Side-chain swaps in a minibinder against dTDP-4-dehydrorhamnose 3,5-epimerase

The target was dTDP-4-dehydrorhamnose 3,5-epimerase, with this sequence: MGEIVKSTEIEGLVFERNHFFDTGEGSRILIPSEGSLFTTIVYHAPKKNDEWSYPFFALHLSGDDKLTYINPPLNGGKIIGEFVDCRANSPTLHKRIRIEFDADPDVSLKIPAGVAHLFMNLAGVVTRNEPVLRWDPEPDKLFSPIADILNVSANAKDEEFPVVRPHRYVVPLSYHQYIASLHRKWSERVKVYPVRLVIKDKSYYIIPKEYGSNYVSKFTSNLSKNSI

The starting minibinder had this sequence: SEEYIKLAEKLSNEAKQIQRDLVNELYSISKKSKEPLSEIRKILDIKKNAAQKELREVKEKSKDSKVRETIDMLLEEADMMVEFLLKEKAQ

The predicted pose of the binder on its target:
């Protein structure tokens, strides 16, 4: 559990301080959150505005999500999040809020299960995404990493959002290993583009494994020419 | 268009509901059954195949490539879930 650095009107939707291990000489290792099932790194493509705009809210039924936004948007401005509380017993049920914030690797945004979320202005932003499971014994249920995320249209009115009773599971270690193998299998379907990071006015490129087994050395010169 | 997005949302959520019901049913069967592994496999395969047929029917209705890819991932999950549950039961 991290220190809460900012709360919102929606209970549990908060910014928490991340933990770092200081390796010296200005380097730091971002420590995974306690209870993380796994960590994914999402490289948001430097696409035209319409292509990075999500057409759906994501609504998690089974776990909290924690996101760390590593770098600022390529197009400038703030990251924009919209949230709708869909939890059946919440005093803010169907309340919709909008939060504009800067990328800050020192904090993570914690999104409770049952809070729908949509982000905008993420072109070129790298995020660390951590699904967080909590103990909530449900004897005959397992989560599904995709099926436990509902989609709600970005254009939905407040009353059109569902009412949900999210579950959180304790899963055995073997299930964690199984989930990791699913993600490995599914990663073969991911189509990603090189991501440009700008740090202290210098550009850095992350070149995903999009074209077979070849990596950075074979594609770097072509990327500078085309700026994908 | 808004109609296209709402249809994609509906079909995606329909497929996801089929999968949630399947995963929970497979888990419940595996956890409670006292039958030999060969009989458990038959039962799990029957449930999996029925749900996968429903998933393919939803896929045939969908024009959105992301929804179709999501369904393909759900079909793969179902196959791997049966094998996982049988492996856990054997131990």
């Amino acid at each position: 559990m991290g220190e809460i650095v900012k709360s919102t009107e929606i209970e549990g939707l908060v910014f928490e301080r991340n933990h770092f291990f200081d390796t010296g000489e200005g380097s730091r290792i971002l420590i995974p959150s306690e209870g993380s099932l796994f960590t994914t790194i999402v490289y948001h493509a430097p696409k035209k505005n319409d292509e990075w705009s999500y057409p759906f809210f994501a609504l998690h039924l089974s776990g909290d999500d924690k996101l760390t936004y590593i770098n600022p948007p390529l197009n400038g401005g703030k990251i924009i999040g919209e949230f709708v509380d869909c939890r059946a017993n919440s005093p803010t049920l169907h309340k919709r809020i909008r939060i504009e914030f800067d990328a800050d690797p020192d904090v993570s945004l914690k999104i409770p299960a049952g809070v729908a979320h949509l982000f905008m202005n993420l072109a070129g932003v790298v995020t660390r995404n951590e699904p967080v499971l909590r103990w909530d014994p449900e004897p005959d249920k397992l989560f599904s990493p995709i099926a436990d995320i509902l989609n709600v249209s970005a254009n939905a009115k407040d009353e059109e959002f569902p009412v949900v009773r999210p579950h959180r599971y304790v899963v055995p270690l073997s299930y964690h290993q199984y989930i990791a193998s699913l993600h490995r299998k599914w990663s073969e379907r991911v189509k990603v583009y090189p991501v440009r990071l700008v740090i202290k006015d210098k550009s850095y490129y992350i070149i995903p494994k999009e074209y077979g087994s070849n990596y950075v050395s074979k594609f770097t010169s072509n990327l500078s020419k085309n700026s994908i | 268009s808004e109609e296209y997005i709402k249809l994609a949302e509906k079909l995606s959520n329909e497929a996801k509901q089929i999968q949630r019901d399947l995963v929970n049913e497979l888990y419940s069967i595996s956890k409670k059954s006292k039958e030999p592994l060969s009989e458990i496999r038959k039962i799990l395969d029957i449930k999996k195949n029925a749900a996968q047929k429903e998933l393919r029917e939803v896929k045939e209705k969908s024009k959105d490539s992301k929804v179709r890819e999501t369904i393909d991932m759900l079909l793969e999950e179902a196959d791997m879930m049966v094998e996982f549950l049988l492996k856990e039961k054997a131990q």

Every structure and every effect on binding described here was predicted by computer, not measured.

1. Here E9H, in the binder's first helix, was predicted to keep binding steady. Glu9 had rested against the target's Asn151, Val152 and Ser153 and made a hydrogen bond to the Ser153 backbone. Histidine kept only a contact with Ser153, while the binder's Asn13 picked up the target's Leu150. The glutamate's hydrogen bond therefore looked dispensable, though losing it brought no advantage, and the starting design remained the running best.

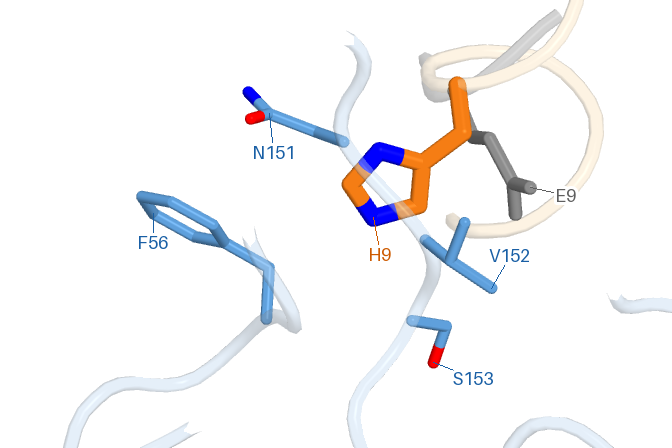
The E9H swap beside the target's Phe56, Asn151, Val152 and Ser153, with the old side chain in gray, the new one in orange and target residues in blue. The close-ups each come from a single predicted structure, whose polar contacts are dashed; the description keeps to bonds found in a majority of the models.

2. The E2S swap seemed not to matter for predicted binding. Position 2 lay at the very beginning of the first helix, and neither glutamate nor serine held a lasting contact with the target. Removing a charge from a side chain with no partner probably left the interface little to respond to. The swap was not carried forward.

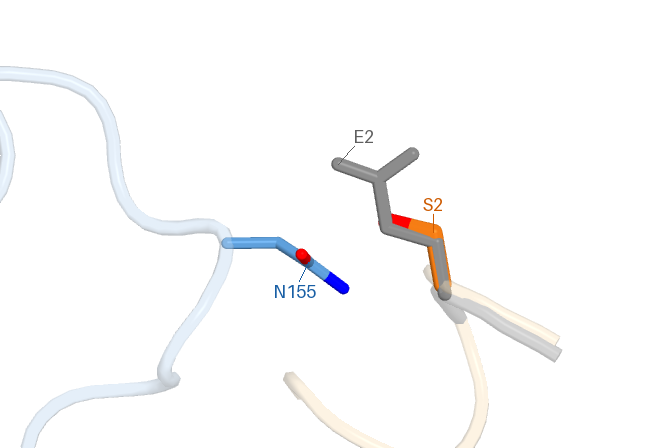
The E2S swap, shown with the target's Asn155.

3. With S28Q and F84Y together, the binder's predicted affinity increased over the running best. In the first helix, Ser28 had made no stable contact, whereas the longer glutamine reached the backbone of the target's Asp140 and formed a hydrogen bond. In the third helix, Phe84 had lain against the target's Ser174, Tyr175 and Tyr178. Tyrosine, the same ring with a hydroxyl added, preserved those contacts and gained hydrogen bonds to Ser174 and the Tyr175 backbone. Both swaps added polar links without giving up packing, so either or both could have accounted for the gain. This variant became the running best.

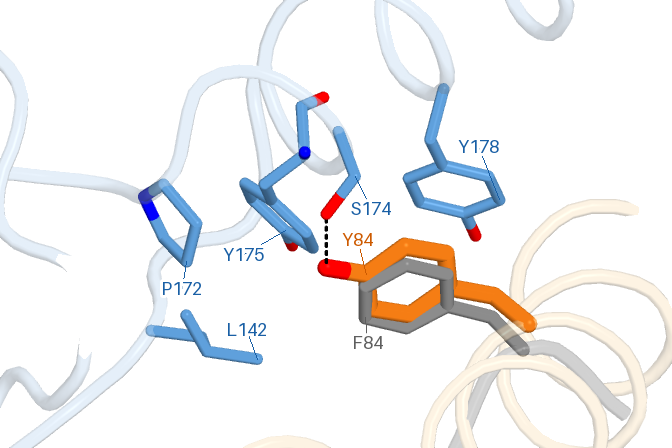
The F84Y swap among the target's Leu142, Pro172, Ser174, Tyr175 and Tyr178.

4. Here M81F, in the third helix, left modelled binding about where it was. Met81 had nestled against the target's Leu142, Tyr175 and Tyr178, with a backbone hydrogen bond to Tyr178, and phenylalanine reproduced all of this. The hydrophobic patch apparently accepted a rigid ring as readily as a flexible chain. Farther away, the binder's Ile5 and Glu9 came against the target's Phe56, with no net benefit. Methionine was retained.

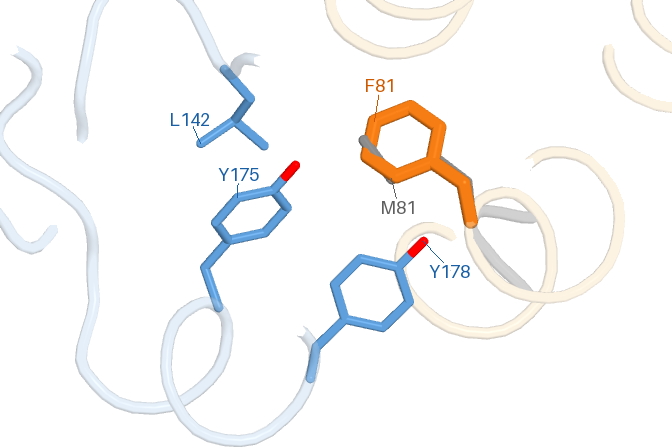
The M81F swap next to the target's Leu142, Tyr175 and Tyr178.

5. The pairing of R20M and Y84L appeared to hurt predicted binding severely. Arg20, in the first helix, had stretched along the target's Leu61, Ala147 and Asp148 and hydrogen-bonded to the Ala147 backbone. Methionine touched only Ala147 and His167 and lost that bond. At position 84, leucine stayed near the target's Ser174 and Tyr175 but gave up Tyr178 and the tyrosine's hydrogen bonds. Both helices thus lost polar anchors, which may explain the size of the drop, although this variant alone could not apportion it. Neither swap was kept.

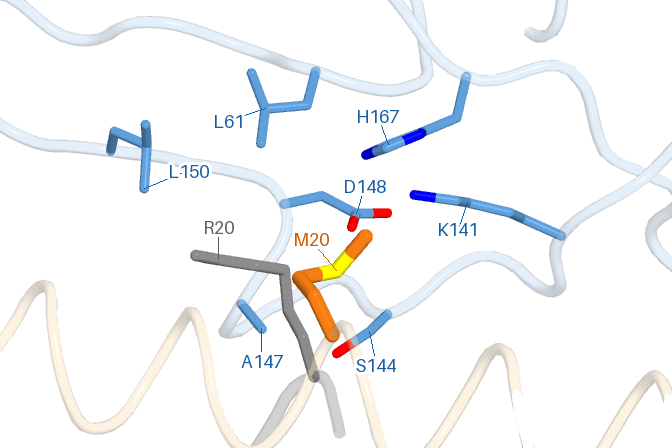
The R20M swap, with the target's Leu61, Lys141, Ser144, Ala147, Asp148, Leu150 and His167.

6. Computed affinity after T70V was maintained relative to the running best. Thr70, in the third helix, had only grazed the target's Ile146, and valine did the same. The two side chains are similar in shape, and exchanging a hydroxyl for a methyl probably offered little at such a distance from a hydrophobic partner. The running best was unchanged.

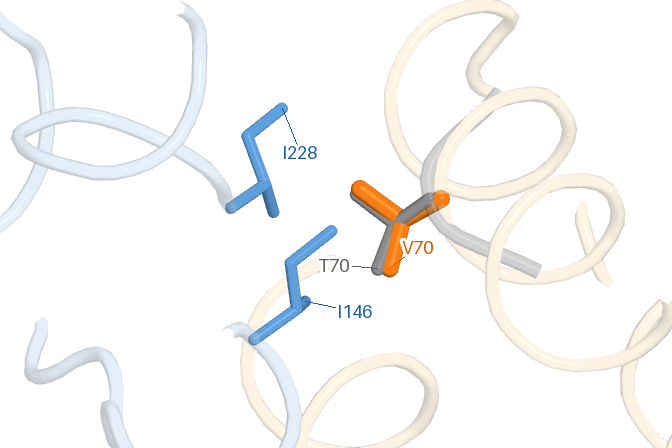
The T70V swap, shown with the target's Ile146 and Ile228.

7. Here E88M, near the end of the third helix, was predicted to hold binding level. Glu88 had hydrogen-bonded to the target's Ser174, and methionine simply leaned against that residue instead. A hydrogen bond at the edge of an interface competes with water and is often worth little, which may be why the exchange was tolerated. Glutamate stayed.

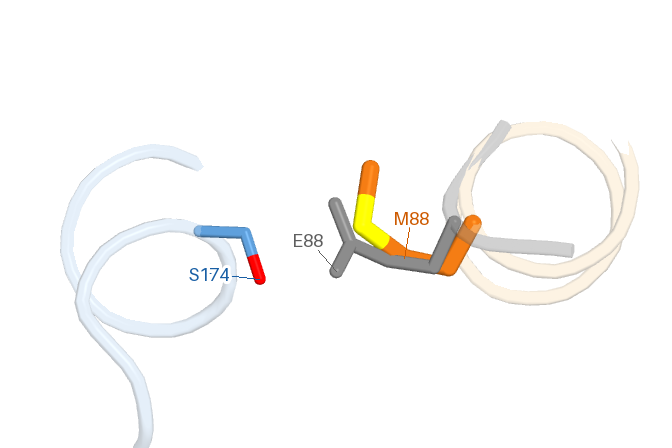
The E88M swap beside the target's Ser174.

8. Together, N13K and M81V seemed to hurt binding in the model. Asn13, in the first helix, had made a hydrogen bond to the backbone of the target's Asn151, while lysine found no regular partner. Valine at position 81 kept the backbone hydrogen bond to the target's Tyr178 but no longer packed against Leu142, Tyr175 or Tyr178, presumably because it was too short. The salt bridge from the binder's Lys6 to the target's Glu160 also disappeared. Either swap could have caused the decline, and both were dropped.

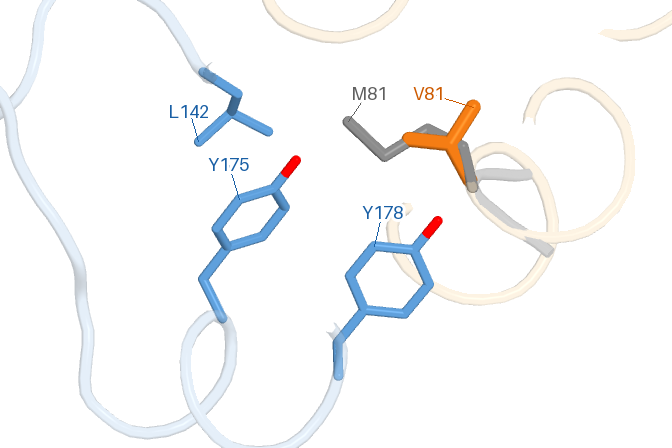
The M81V swap near the target's Leu142, Tyr175 and Tyr178.

9. With R20M alone, predicted affinity decreased from that of the running best. Methionine retained contact with the target's Ala147 but lost Leu61, Asp148 and the hydrogen bond to the Ala147 backbone. Arginine offers a long chain with a charged, hydrogen-donating tip, which likely suited a loop presenting backbone carbonyls and an aspartate. The loss was smaller than in variant 5, suggesting that Y84L had done additional harm there. Arg20 was retained.

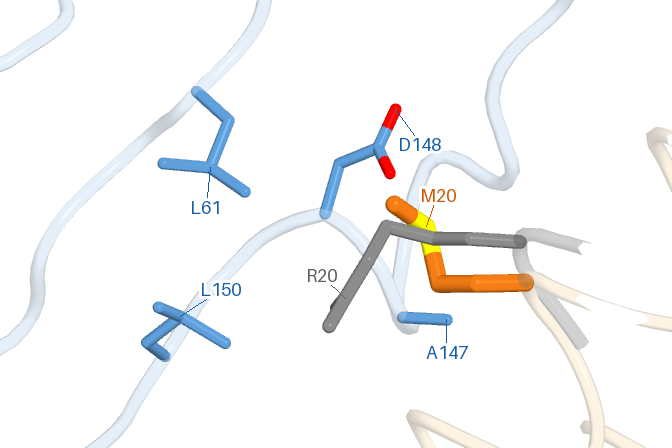
The R20M swap, with the target's Leu61, Ala147, Asp148 and Leu150.

10. Here M81K and Y84W, neighbors on one face of the third helix, lowered computed binding. Lysine hydrogen-bonded to the target's Tyr175 and touched Tyr178, but lost the contact methionine had made with Leu142. Tryptophan covered the target's Leu142, Tyr175 and Tyr178 and bonded to the Ser174 backbone, while giving up tyrosine's bond to the Tyr175 backbone. A charge in a hydrophobic patch could have been costly, as could the bulkier ring, and the two effects were not separated. The variant was set aside.

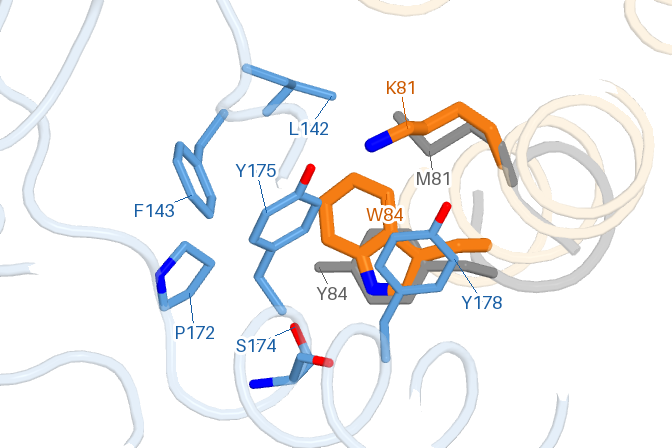
The Y84W and M81K swaps among the target's Leu142, Phe143, Pro172, Ser174, Tyr175 and Tyr178.

11. The K66F swap, in the third helix, seemed to help predicted binding. Lys66 had formed no persistent contact, whereas phenylalanine settled against the target's Phe56 and Asn151. The binder's first helix also engaged this region more fully: Ser12 and Lys16 gained hydrogen bonds to the target's Asn151, and Lys6 met Ser153. The ring probably covered exposed aromatic surface and helped seat the neighboring polar groups. This variant, which also carried S28Q and F84Y, became the running best.

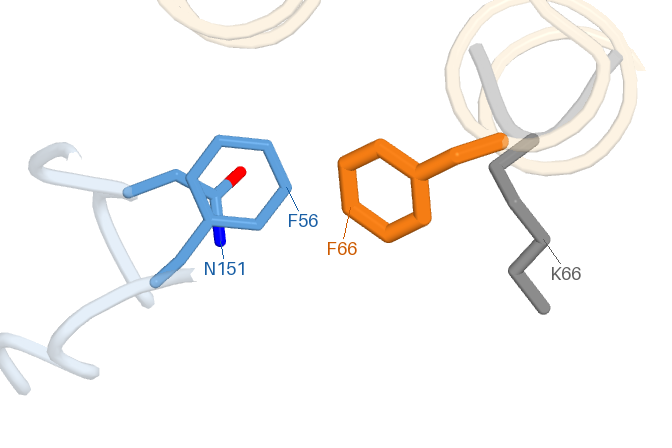
The K66F swap beside the target's Phe56 and Asn151.

12. The binder's expected affinity fell after M73N, compared with the new running best. Met73, in the third helix, had lain against the target's Ile146 and Trp186, with a backbone hydrogen bond to Trp186. Asparagine still touched both but lost that bond and formed one to the target's Arg189, which in turn lost its salt bridge with the binder's Asp72. A short polar amide was probably a poorer cover for these hydrophobic residues, even with a new hydrogen bond to its name. Met73 stayed.

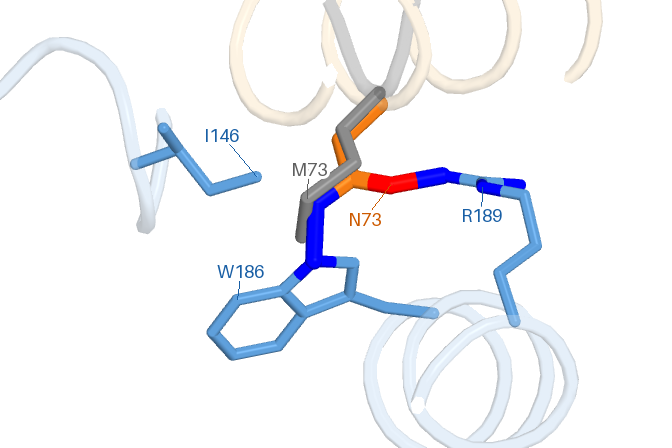
The M73N swap, with the target's Ile146, Trp186 and Arg189.

13. Here S12D, in the first helix, was predicted to weaken binding. Aspartate hydrogen-bonded to the target's Asn151 just as serine had, so its own contacts did not explain the result. Around it, however, the binder's Asn13 and Lys16 lost their hydrogen bonds to Asn151, and Lys6 left the target's Ser153. The larger, charged side chain may have disturbed a polar network that serine fitted neatly. The swap was discarded.

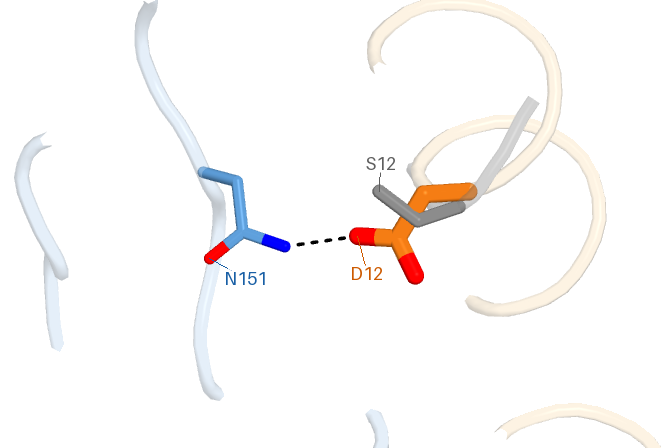
The S12D swap next to the target's Asn151.

14. Combining E9Q with S12D appeared to hurt modelled binding. Gln9 preserved glutamate's contacts with the target's Asn151 and Val152 and its hydrogen bond to the Ser153 backbone, but lost Phe56. Asp12 again bonded to the target's Asn151 while the binder's Lys16 let go of it, and the binder's Phe66 also parted from Phe56. Because S12D had been unfavorable alone, it could have accounted for the decline, and removing the nearby charge at position 9 did not rescue it. The running best stood.

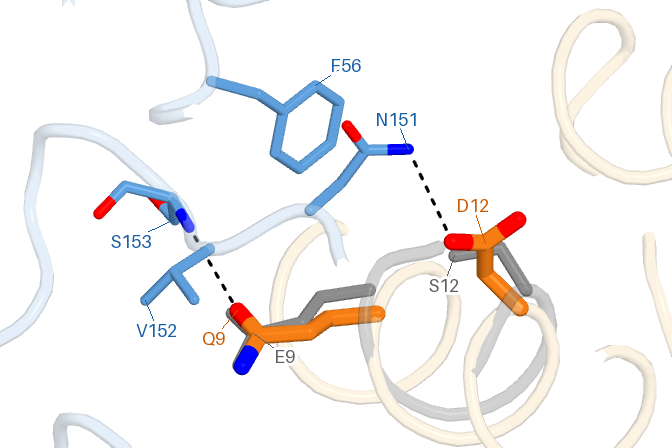
The E9Q and S12D swaps, with the target's Phe56, Asn151, Val152 and Ser153.

15. Following F66M and Y84A, predicted affinity decreased sharply against the running best. Methionine at position 66 abandoned the target's Phe56 and Asn151 and touched Lys225 instead. Alanine at position 84 reached only the target's Tyr178, losing the packing and hydrogen bonds at Ser174 and Tyr175. The third helix had given up an aromatic anchor toward each end, a plausible reason for so large a loss, though the share of each was unknown. Both rings were retained.

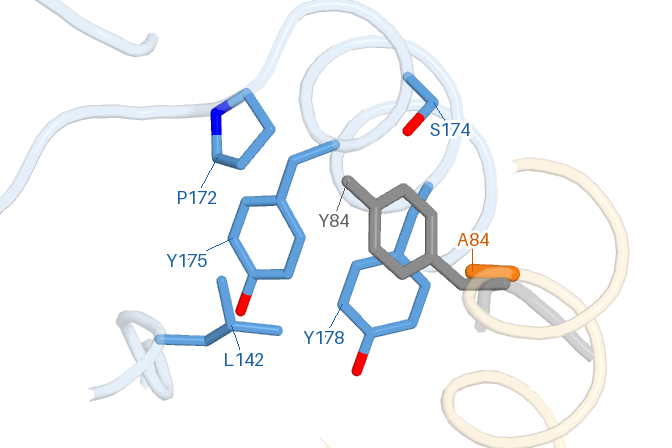
The Y84A swap among the target's Leu142, Pro172, Ser174, Tyr175 and Tyr178.

16. Here S38D and F66K together reduced computed binding. Position 38, in the second helix, had no lasting contact with the target as either serine or aspartate. Restoring lysine at position 66 removed the contacts with the target's Phe56 and Asn151, and the binder's Lys16 lost its hydrogen bond to Asn151. This largely mirrored variant 11, making F66K the likelier cause, although S38D was never tested alone. Neither swap was carried forward.

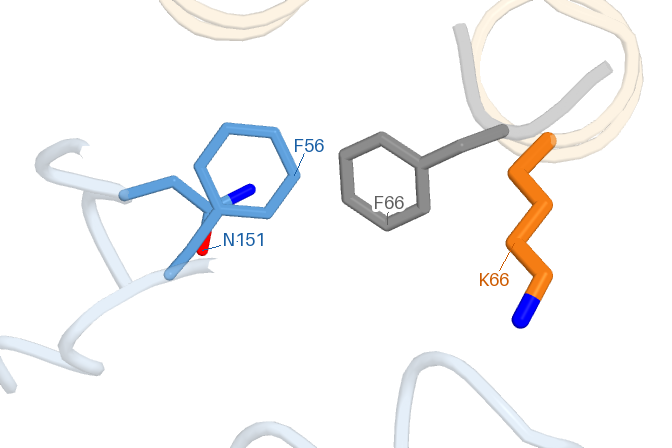
The F66K swap, shown with the target's Phe56 and Asn151.

The best design overall was variant 11, carrying S28Q, K66F and F84Y, and it was predicted to bind far better than the starting design, with a confidently modelled interface. Its sequence was: SEEYIKLAEKLSNEAKQIQRDLVNELYQISKKSKEPLSEIRKILDIKKNAAQKELREVKEKSKDSFVRETIDMLLEEADMMVEYLLKEKAQ

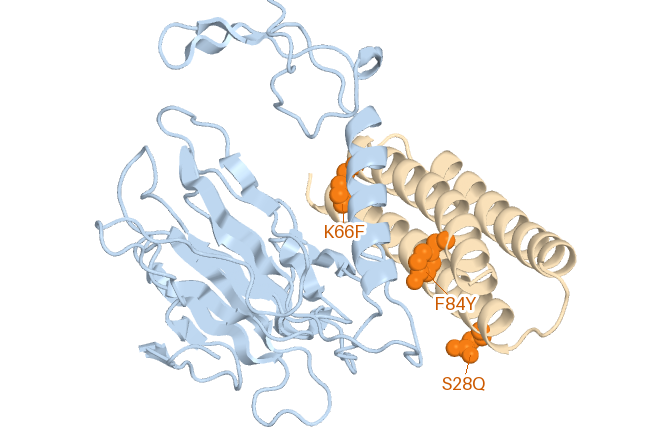
The whole final complex, with the target in pale blue, the binder in pale orange and the side chains that differ from the start as orange spheres.

For this target, the predictions favored a binder whose third helix supplied aromatic and hydrophobic side chains. Phenylalanine at position 66 covered the target's Phe56 and Asn151, methionine at 73 met Ile146 and Trp186, and methionine or phenylalanine at 81 filled the patch formed by Leu142, Tyr175 and Tyr178. Tyrosine at 84 combined packing with hydrogen bonds at Ser174 and Tyr175, though it was only ever changed alongside another position.

On the first helix, the predictions favored polar side chains matched to the target's Asp140 to Ser153 stretch. Arginine at 20 and the small, neutral serine at 12 had the most direct support. The binder's Asn13 and Lys16 completed the network around the target's Asn151, and Gln28 reached the Asp140 backbone. Binder positions 2, 9, 70 and 88 tolerated the single swaps tried, without gain.

The swaps to avoid, by these predictions, were aspartate at 12, methionine at 20, asparagine at 73 and loss of the ring at 66. On the weaker evidence of paired swaps, the same held for lysine at 13, a short or charged residue at 81, and leucine, alanine or tryptophan at 84.